Designing a small binder for a Flavobacteriaceae protein

The target is a carboxypeptidase-like regulatory domain-containing protein from Flavobacteriaceae, and the sequence used may be just one domain of it. The binding site combines loops and strands, with several aromatic side chains and prolines. The binder is a helical miniprotein of 75 residues. Every structure and binding effect described here is computed, and none is measured.

Target sequence: MTKTVFLLLLIVFPFYGWGQIQGTFVQDGYPYPMVKVYFEGISGKASSSFEGNFQLKIPQDSIPNHLIINYNGITLTVTDCPLENGETLDFGTFILPKFKQLTIEEYHALKRKNRKQCLPLYQGSNIVGYQLKNELEASKLQLYCDENKGVSNFIFDKKRNAFTTSWENFIHCN

Starting binder: MTEDEKVKKFLEDLEEALERAESSPDPAERLAELRRILDEVEEYLEENPGYSPAVGRFFSVLSIELSFAEAEAKQ

Backbone model:
């Protein structure tokens, strides 16, 4: 009896709450809905609301790896996220970058090889332009992110087919 | 109910429908549900021609997401 009770007391660990990450997405000065947010390899995804807000909770004792932000055919990958159990990380408002855009004329001037790197831009059922899937419009990102001359630099990672930055660089845009 | 409250309720219902659609394990069913939701939003905009930037933005974003989903299904 005494040994059994002692063993049960040794097994009881303090449990911390789940880690979570939250924030708000905007583009062109407006809330951006339907942005998918999750950690690579961890179950559970969040989607931003019509107000641009999201909250992602991860299962207890999960080991966060790469934070994935997916929207409009763009995949952003944020490495080295320092989320721990019981923590809430709030990156505030993040301005979603766009693919570099091409007019229809610019698209047709590309070689066939380079046209395959483009995604159509629709207005209703009509194509009104194209986007380069391996390049972002960095100038607009600089304008919105640089309160202290910091710049959120997403670099295209061909192996991941995603735009990658570190958590440290990512949060400097808030 | 005010117009702002009607718009908010409609968008909340859309978000719930989107969540259910994206939880479907069958990609073909997800695509079909997204198309149905887009049709519902388009019908709403036709029946409610007043200014609702939030619904218009939701329609634009959903149209883009659907076009990517259709392109992926062709591969």
């Amino acid at each position: 009896m005494t040994k059994t009770v002692f063993l049960l007391l040794l097994i009881v660990f303090p449990f911390y709450g789940w880690g979570q990450i939250q924030g708000t997405f905007v583009q062109d000065g407006y809330p951006y809905p339907m942005v998918k947010v999750y950690f690579e390899g961890i179950s559970g995804k969040a989607s931003s609301s019509f107000e641009g807000n999201f909250q992602l909770k991860i299962p207890q004792d999960s080991i966060p790896n790469h934070l994935i932000i997916n929207y409009n055919g763009i995949t952003l990958t944020v490495t080295d996220c320092p989320l721990e159990n019981g923590e809430t990380l709030d990156f505030g408002t993040f301005i979603l970058p766009k693919f570099k855009q091409l007019t229809i004329e610019e698209y047709h001037a590309l070689k066939r090889k380079n046209r395959k790197q483009c995604l159509p831009l629709y207005q209703g059922s009509n194509i009104v332009g194209y986007q380069l899937k391996n390049e972002l419009e960095a100038s607009k990102l600089q304008l919105y992110c640089d309160e202290n001359k910091g710049v959120s630099n997403f670099i295209f990672d061909k192996k991941r087919n995603a735009f990658t930055t570190s958590w440290e660089n990512f949060i400097h845009c808030n | 109910m005010t117009e702002d409250e009607k718009v908010k309720k409609f968008l909340e219902d859309l978000e719930e429908a989107l969540e259910r659609a994206e939880s479907s394990p069958d990609p073909a069913e997800r695509l079909a549900e997204l198309r149905r939701i887009l049709d519902e939003v388009e019908e709403y905009l036709e029946e409610n021609p007043g200014y609702s930037p939030a619904v218009g933005r939701f329609f634009s974003v959903l149209s883009i997401e659907l076009s990517f989903a259709e392109a992926e299904a062709k591969q």

In the starting model, the binder's first helix lies against the target's Ser49, Phe50 and Met34. Its third helix runs past the target's Tyr30, Tyr32, Pro33 and Met34 toward Asn72, Leu119 and Tyr122. Each mutant is compared with the parent, the best design up to that point. All mutations are in the binder.

What happens when Glu15 to Arg, in the first helix, is combined with Glu65 to Val, in the third? Prediction: the mutant ranks far lower. In the parent, Glu15 rests against the target's Ser49 and Phe50 and hydrogen bonds to the Phe50 backbone. Glu65 touches the target's Met34 and bonds to its Asn72 backbone. The mutant has no reliable pose, and either mutation could be responsible.

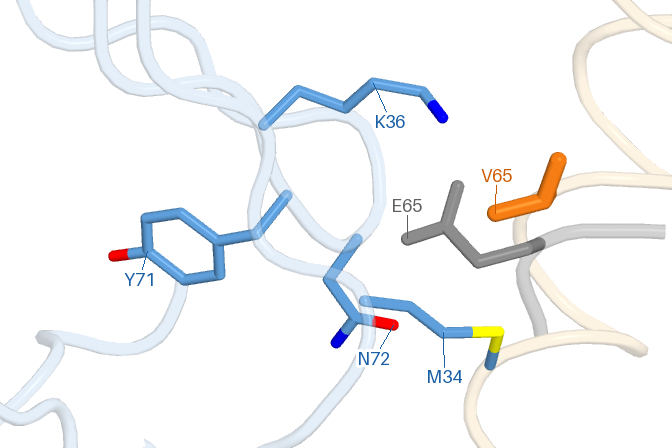
Glu65 to Val near the target's Met34, Lys36, Tyr71 and Asn72, with the old side chain gray, the new one orange and target residues blue. Here and below, any dashes link polar atoms that lie close in one sampled model; some don't hold up in repeat predictions, and the text doesn't count them.

How does Glu15 to Tyr fare alone? Prediction: it ranks far worse, with no dependable placement on the target. An aromatic ring might seem a good partner for the target's Phe50, but it replaces a carboxylate that can accept a backbone hydrogen bond. Losing that bond is a likely cause.

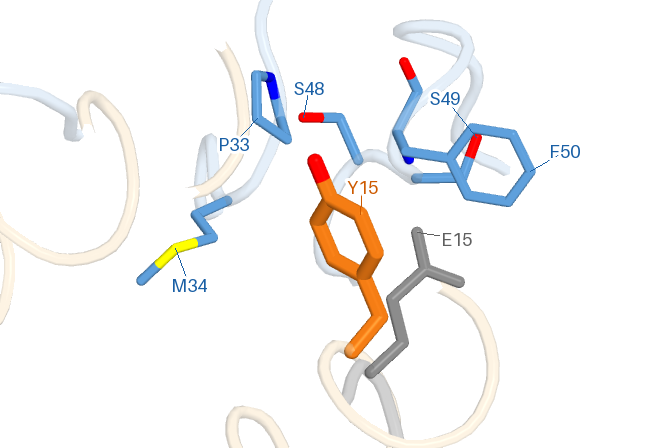
Glu15 to Tyr, laid onto the parent's pose, near the target's Met34, Ser49 and Phe50.

What about Glu65 to Phe? Prediction: this mutant ranks far lower, and its position on the target is uncertain. Phenylalanine cannot make the glutamate's bond to the target's Asn72. Its large, rigid ring may also be too much for the space beside the target's Met34.

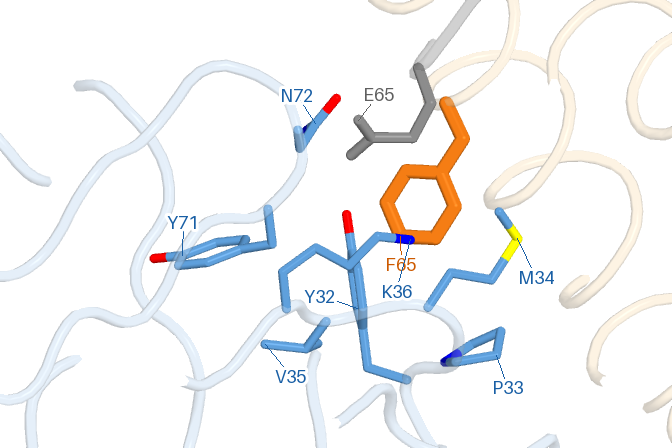
Glu65 to Phe near the target's Met34, Lys36, Tyr71 and Asn72.

Suppose Glu22 to Arg, in the first helix, joins Phe68 to Tyr, in the third? Prediction: the pair ranks far worse and yields no trustworthy pose. Glu22 forms a salt bridge with the target's Lys36, which arginine would be expected to repel. Phe68 lies against the target's Asn72, Gly73 and Leu119, where an added hydroxyl might not fit. The two effects cannot be separated.

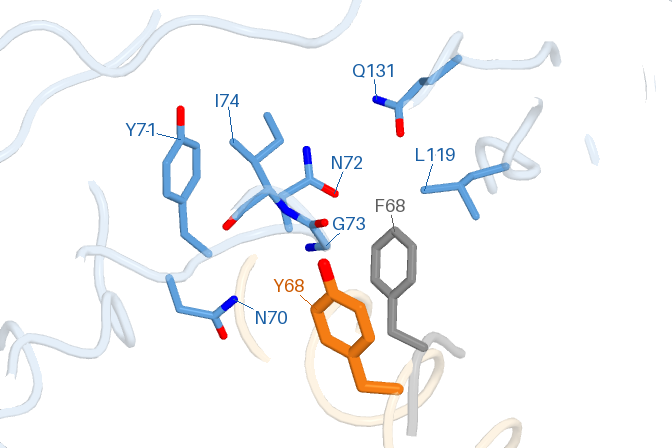
Phe68 to Tyr, laid onto the parent's pose, near the target's Asn72, Gly73 and Leu119.

What does Glu12 to Arg do in the first helix? Prediction: it ranks far higher and becomes the parent. The glutamate only grazes the target's Phe50, whereas the arginine settles against it. A long side chain ending in a flat, positive group suits an aromatic ring, which plausibly explains the gain.

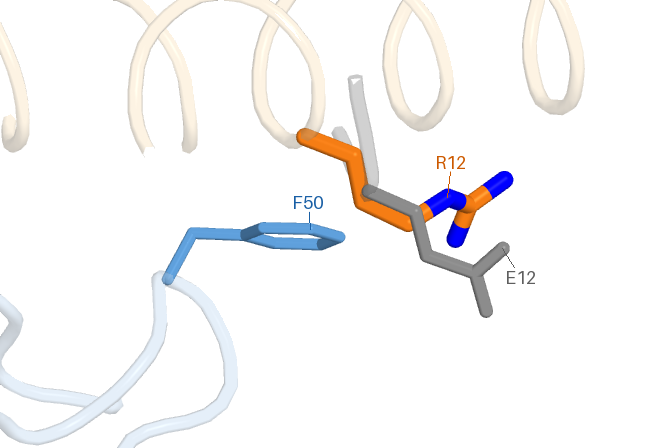
Glu12 to Arg beside the target's Phe50.

How do Pro53 to Gly and Ile64 to Leu, both in the third helix, compare? Prediction: the mutant ranks about level, so the parent stays. Glycine gives up the proline's contact with the target's Tyr30. Ile64 sits against the target's Asn72, while leucine only brushes Asn72 and Tyr32. The binder's Arg57 also loses touch with the target's Pro33. These contacts seem to matter little in this parent.

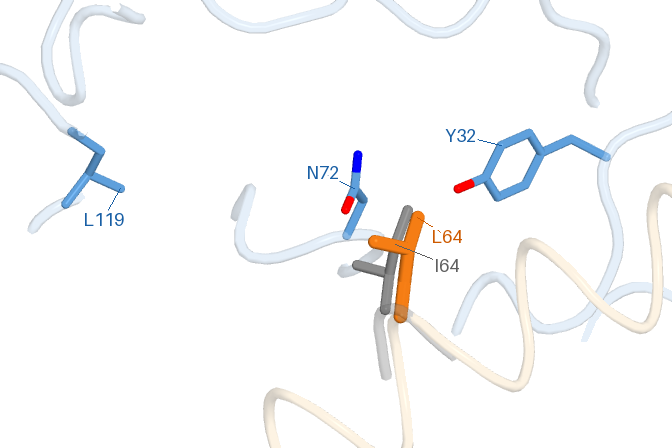
Ile64 to Leu near the target's Tyr32, Asn72 and Leu119.

What if Glu22 to Arg is paired with Leu62 to Glu? Prediction: the result ranks far lower, without a credible pose. Glu22 has no lasting target contact in this parent, but Leu62, in the third helix, presses on the target's Met34. A charge against that greasy side chain is probably costly, although Arg22 may contribute too.

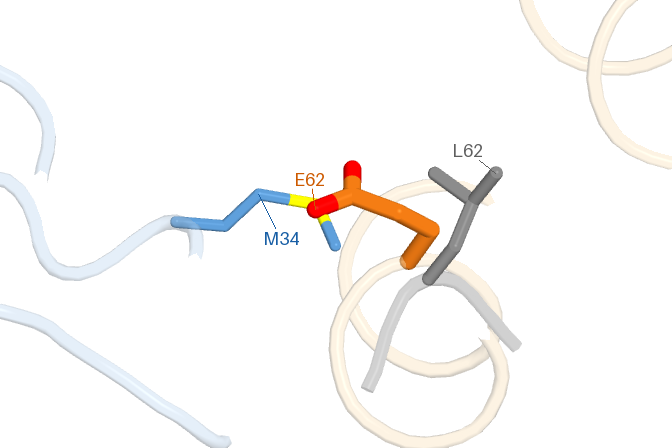
Leu62 to Glu, laid onto the parent's pose, beside the target's Met34.

And Glu15 to Arg by itself? Prediction: it ranks far worse, with no well-defined complex. Arginine donates hydrogen bonds, so it cannot replace glutamate as an acceptor at the target's Phe50 backbone. This mutation may be enough to explain the earlier result with Val65.

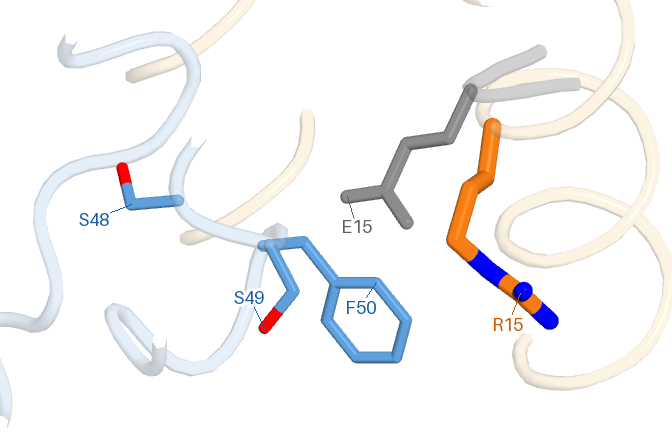
Glu15 to Arg, laid onto the parent's pose, near the target's Ser48, Ser49 and Phe50.

What follows from Leu11 to Thr together with Leu62 to Met? Prediction: the mutant ranks lower. Thr11 still meets the target's Phe50 and Met62 still meets its Met34, but the binder shifts. Its Lys8 and Arg12 leave Phe50, and its Leu14 and Phe58 move in. The smaller, more polar threonine may hold the ring less well, though the methionine could also drive the shift.

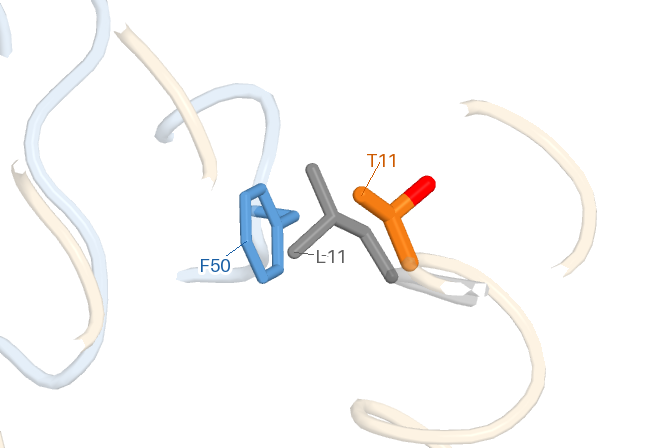
Leu11 to Thr beside the target's Phe50, with the parent laid onto the new pose.

How does the first helix respond to Lys8 to Leu and Leu11 to Trp? Prediction: this design ranks far worse, and no convincing pose emerges. Both original residues lie against the target's Phe50. Tryptophan may crowd the ring, and leucine lacks the reach and charge of lysine, but neither is tested alone.

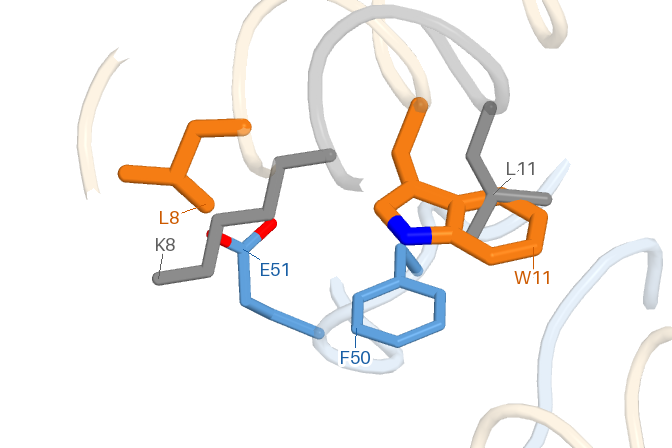
Lys8 to Leu and Leu11 to Trp near the target's Phe50 and Glu51.

What comes of Glu65 to Val with Phe68 to Leu? Prediction: the mutant ranks higher, and both mutations are carried forward. Val65 gives up the bond to the target's Asn72 and just brushes Met34. Phe68 rests on the target's Asn72 and Gly73, whereas Leu68 only skims them and Leu119. Meanwhile, the binder's Ser67 gains contact with the target's Tyr122.

The contacts do not readily explain the gain, though smaller side chains may let the helix settle. The Glu65 bond appears dispensable here, which points to bulk as the trouble with Phe65.

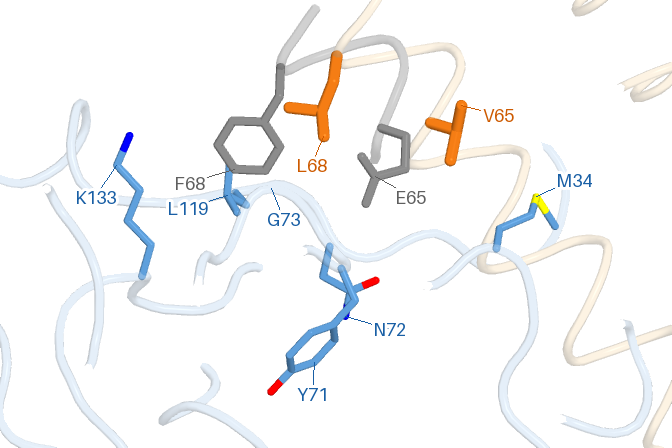
Phe68 to Leu and Glu65 to Val near the target's Met34, Asn72, Gly73 and Leu119.

Further along the same helix face, what do Ser63 to Gln and Ser67 to Leu bring? Prediction: together they rank better, giving a new parent. Gln63 keeps the serine's contact with the target's Tyr122 and its hydrogen bond to the Gly124 backbone. Position 67 trades the target's Tyr122 for Pro120, which the binder's Ile64 now reaches too. Nonpolar packing on the proline ring may help, but the credit belongs to the pair.

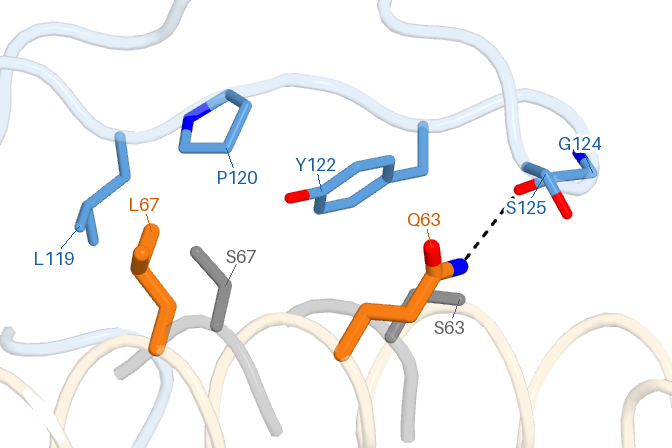
Ser63 to Gln and Ser67 to Leu near the target's Pro120, Tyr122 and Gly124.

What about Glu42 to Arg, in the second helix, with Gly56 to Phe, in the third? Prediction: the ranking is essentially unchanged, and neither is kept. Glu42 hydrogen bonds to the target's Ser125, which arginine scarcely reaches. Phe56 adds a contact with the target's Gly124 that glycine lacks, while the binder's Ile64 loses the target's Leu119. Gains and losses may cancel, or all may be minor.

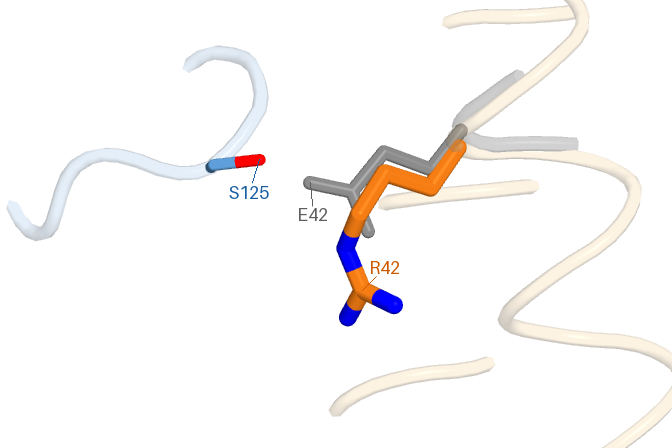
Glu42 to Arg beside the target's Ser125.

How does the third helix take Arg57 to Gly and Leu67 to Met? Prediction: the mutant ranks far lower and cannot be placed reliably. Arg57 hydrogen bonds to the backbone of the target's Gln27, Tyr30 and Pro31, and lies against Gln27, Tyr32 and Pro33. Glycine can supply none of these side-chain contacts and tends to weaken helices. That probably outweighs changing the residue on the target's Pro120.

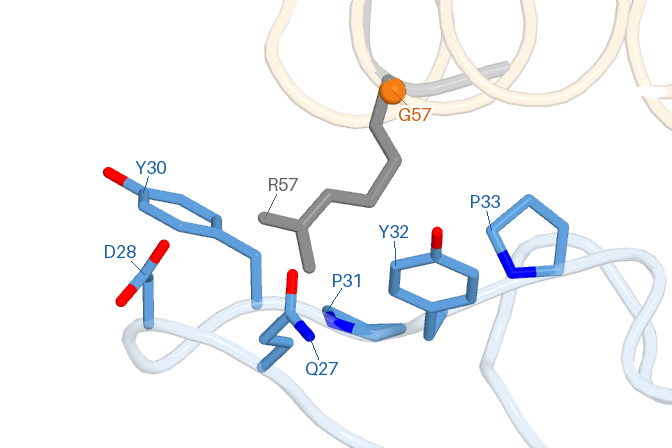
Arg57 to Gly, laid onto the parent's pose, near the target's Gln27, Tyr30, Pro31, Tyr32 and Pro33.

What if the mutations are Arg57 to Phe and Ile64 to Leu? Prediction: this pair ranks far worse, with an unresolved pose. Phenylalanine offers bulk but cannot donate hydrogen bonds to the target's backbone carbonyls. Leu64 was tolerated earlier, so suspicion falls on losing Arg57. However, Ile64 now contacts the target's Asn72, Leu119, Pro120 and Tyr122, and may matter more than before.

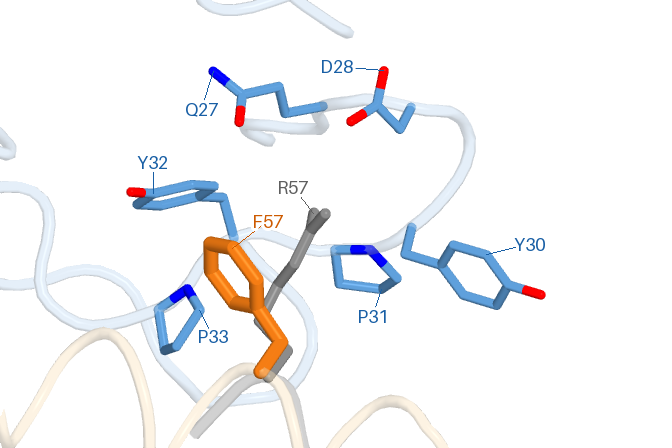
Arg57 to Phe, laid onto the parent's pose, near the target's Gln27, Tyr30, Pro31, Tyr32 and Pro33.

Where do Leu11 to Ile and Glu15 to Gly leave the design? Prediction: it ranks far lower. Ile11 stays on the target's Phe50, but Gly15 hardly touches it and loses both the backbone bond and the Ser49 contact. The binder's Lys8 leaves Phe50 as its Phe58 arrives, and its Glu22 bonds to the target's Ser47. As with tyrosine and arginine, losing the carboxylate at position 15 is the likeliest cause.

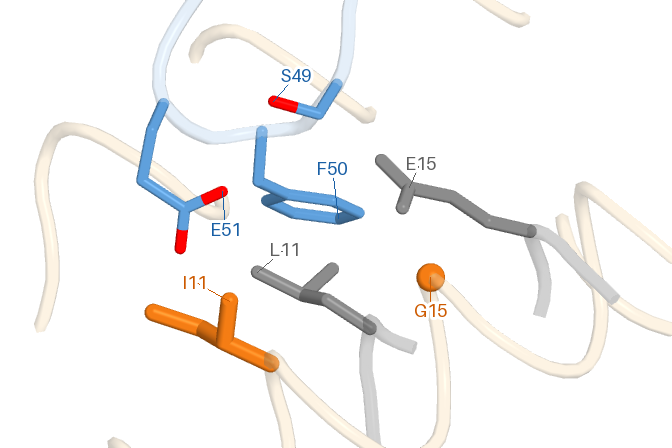
Glu15 to Gly and Leu11 to Ile near the target's Ser49, Phe50 and Glu51.

What happens with Phe58 to Leu and Leu67 to Phe? Prediction: the mutant ranks far worse. Phe58 covers the target's Pro33 and Met34, while leucine keeps Pro33 and swaps Met34 for Phe50. Phe67 touches the target's Leu119 as well as Pro120. The binder's Leu14 and Leu18 move onto Phe50, but its Lys8 loses Phe50, Ile64 loses Pro120, and Arg57 loses its bond to Tyr30. Either size change could be unsettling the interface.

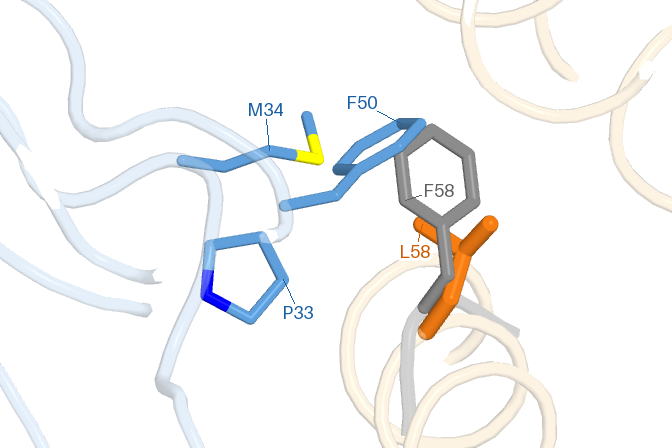
Phe58 to Leu near the target's Pro33, Met34 and Phe50.

The best design overall carries Glu12 to Arg, Ser63 to Gln, Glu65 to Val, Ser67 to Leu and Phe68 to Leu. It ranks far higher than the start, and its interface is predicted with confidence.

Final binder: MTEDEKVKKFLRDLEEALERAESSPDPAERLAELRRILDEVEEYLEENPGYSPAVGRFFSVLQIVLLLAEAEAKQ

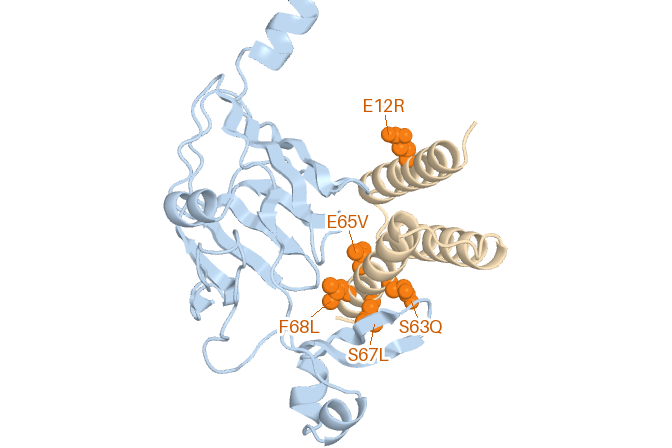
The final complex, with the target pale blue, the binder pale orange and side chains that differ from the start as orange spheres.

The predictions favor a binder that surrounds the target's Phe50 with Lys8, Leu11 and Arg12, while Glu15 bonds to its backbone. They favor Arg57 as a hydrogen bond donor to the target loop around Tyr30, and nonpolar Leu18, Phe58, Val61 and Leu62 over the target's Met34. Toward the target's Pro120, Tyr122 and Gly124, they favor polar Gln63 alongside aliphatic Ile64 and Leu67, with modestly sized side chains at binder positions 65 and 68.

The predictions argue most directly against replacing the binder's Glu15 or putting phenylalanine at position 65. Paired mutations also caution against removing Arg57, placing a charge at 62, shrinking Phe58, changing Leu11, or introducing arginine at 22, phenylalanine at 67 or tyrosine at 68.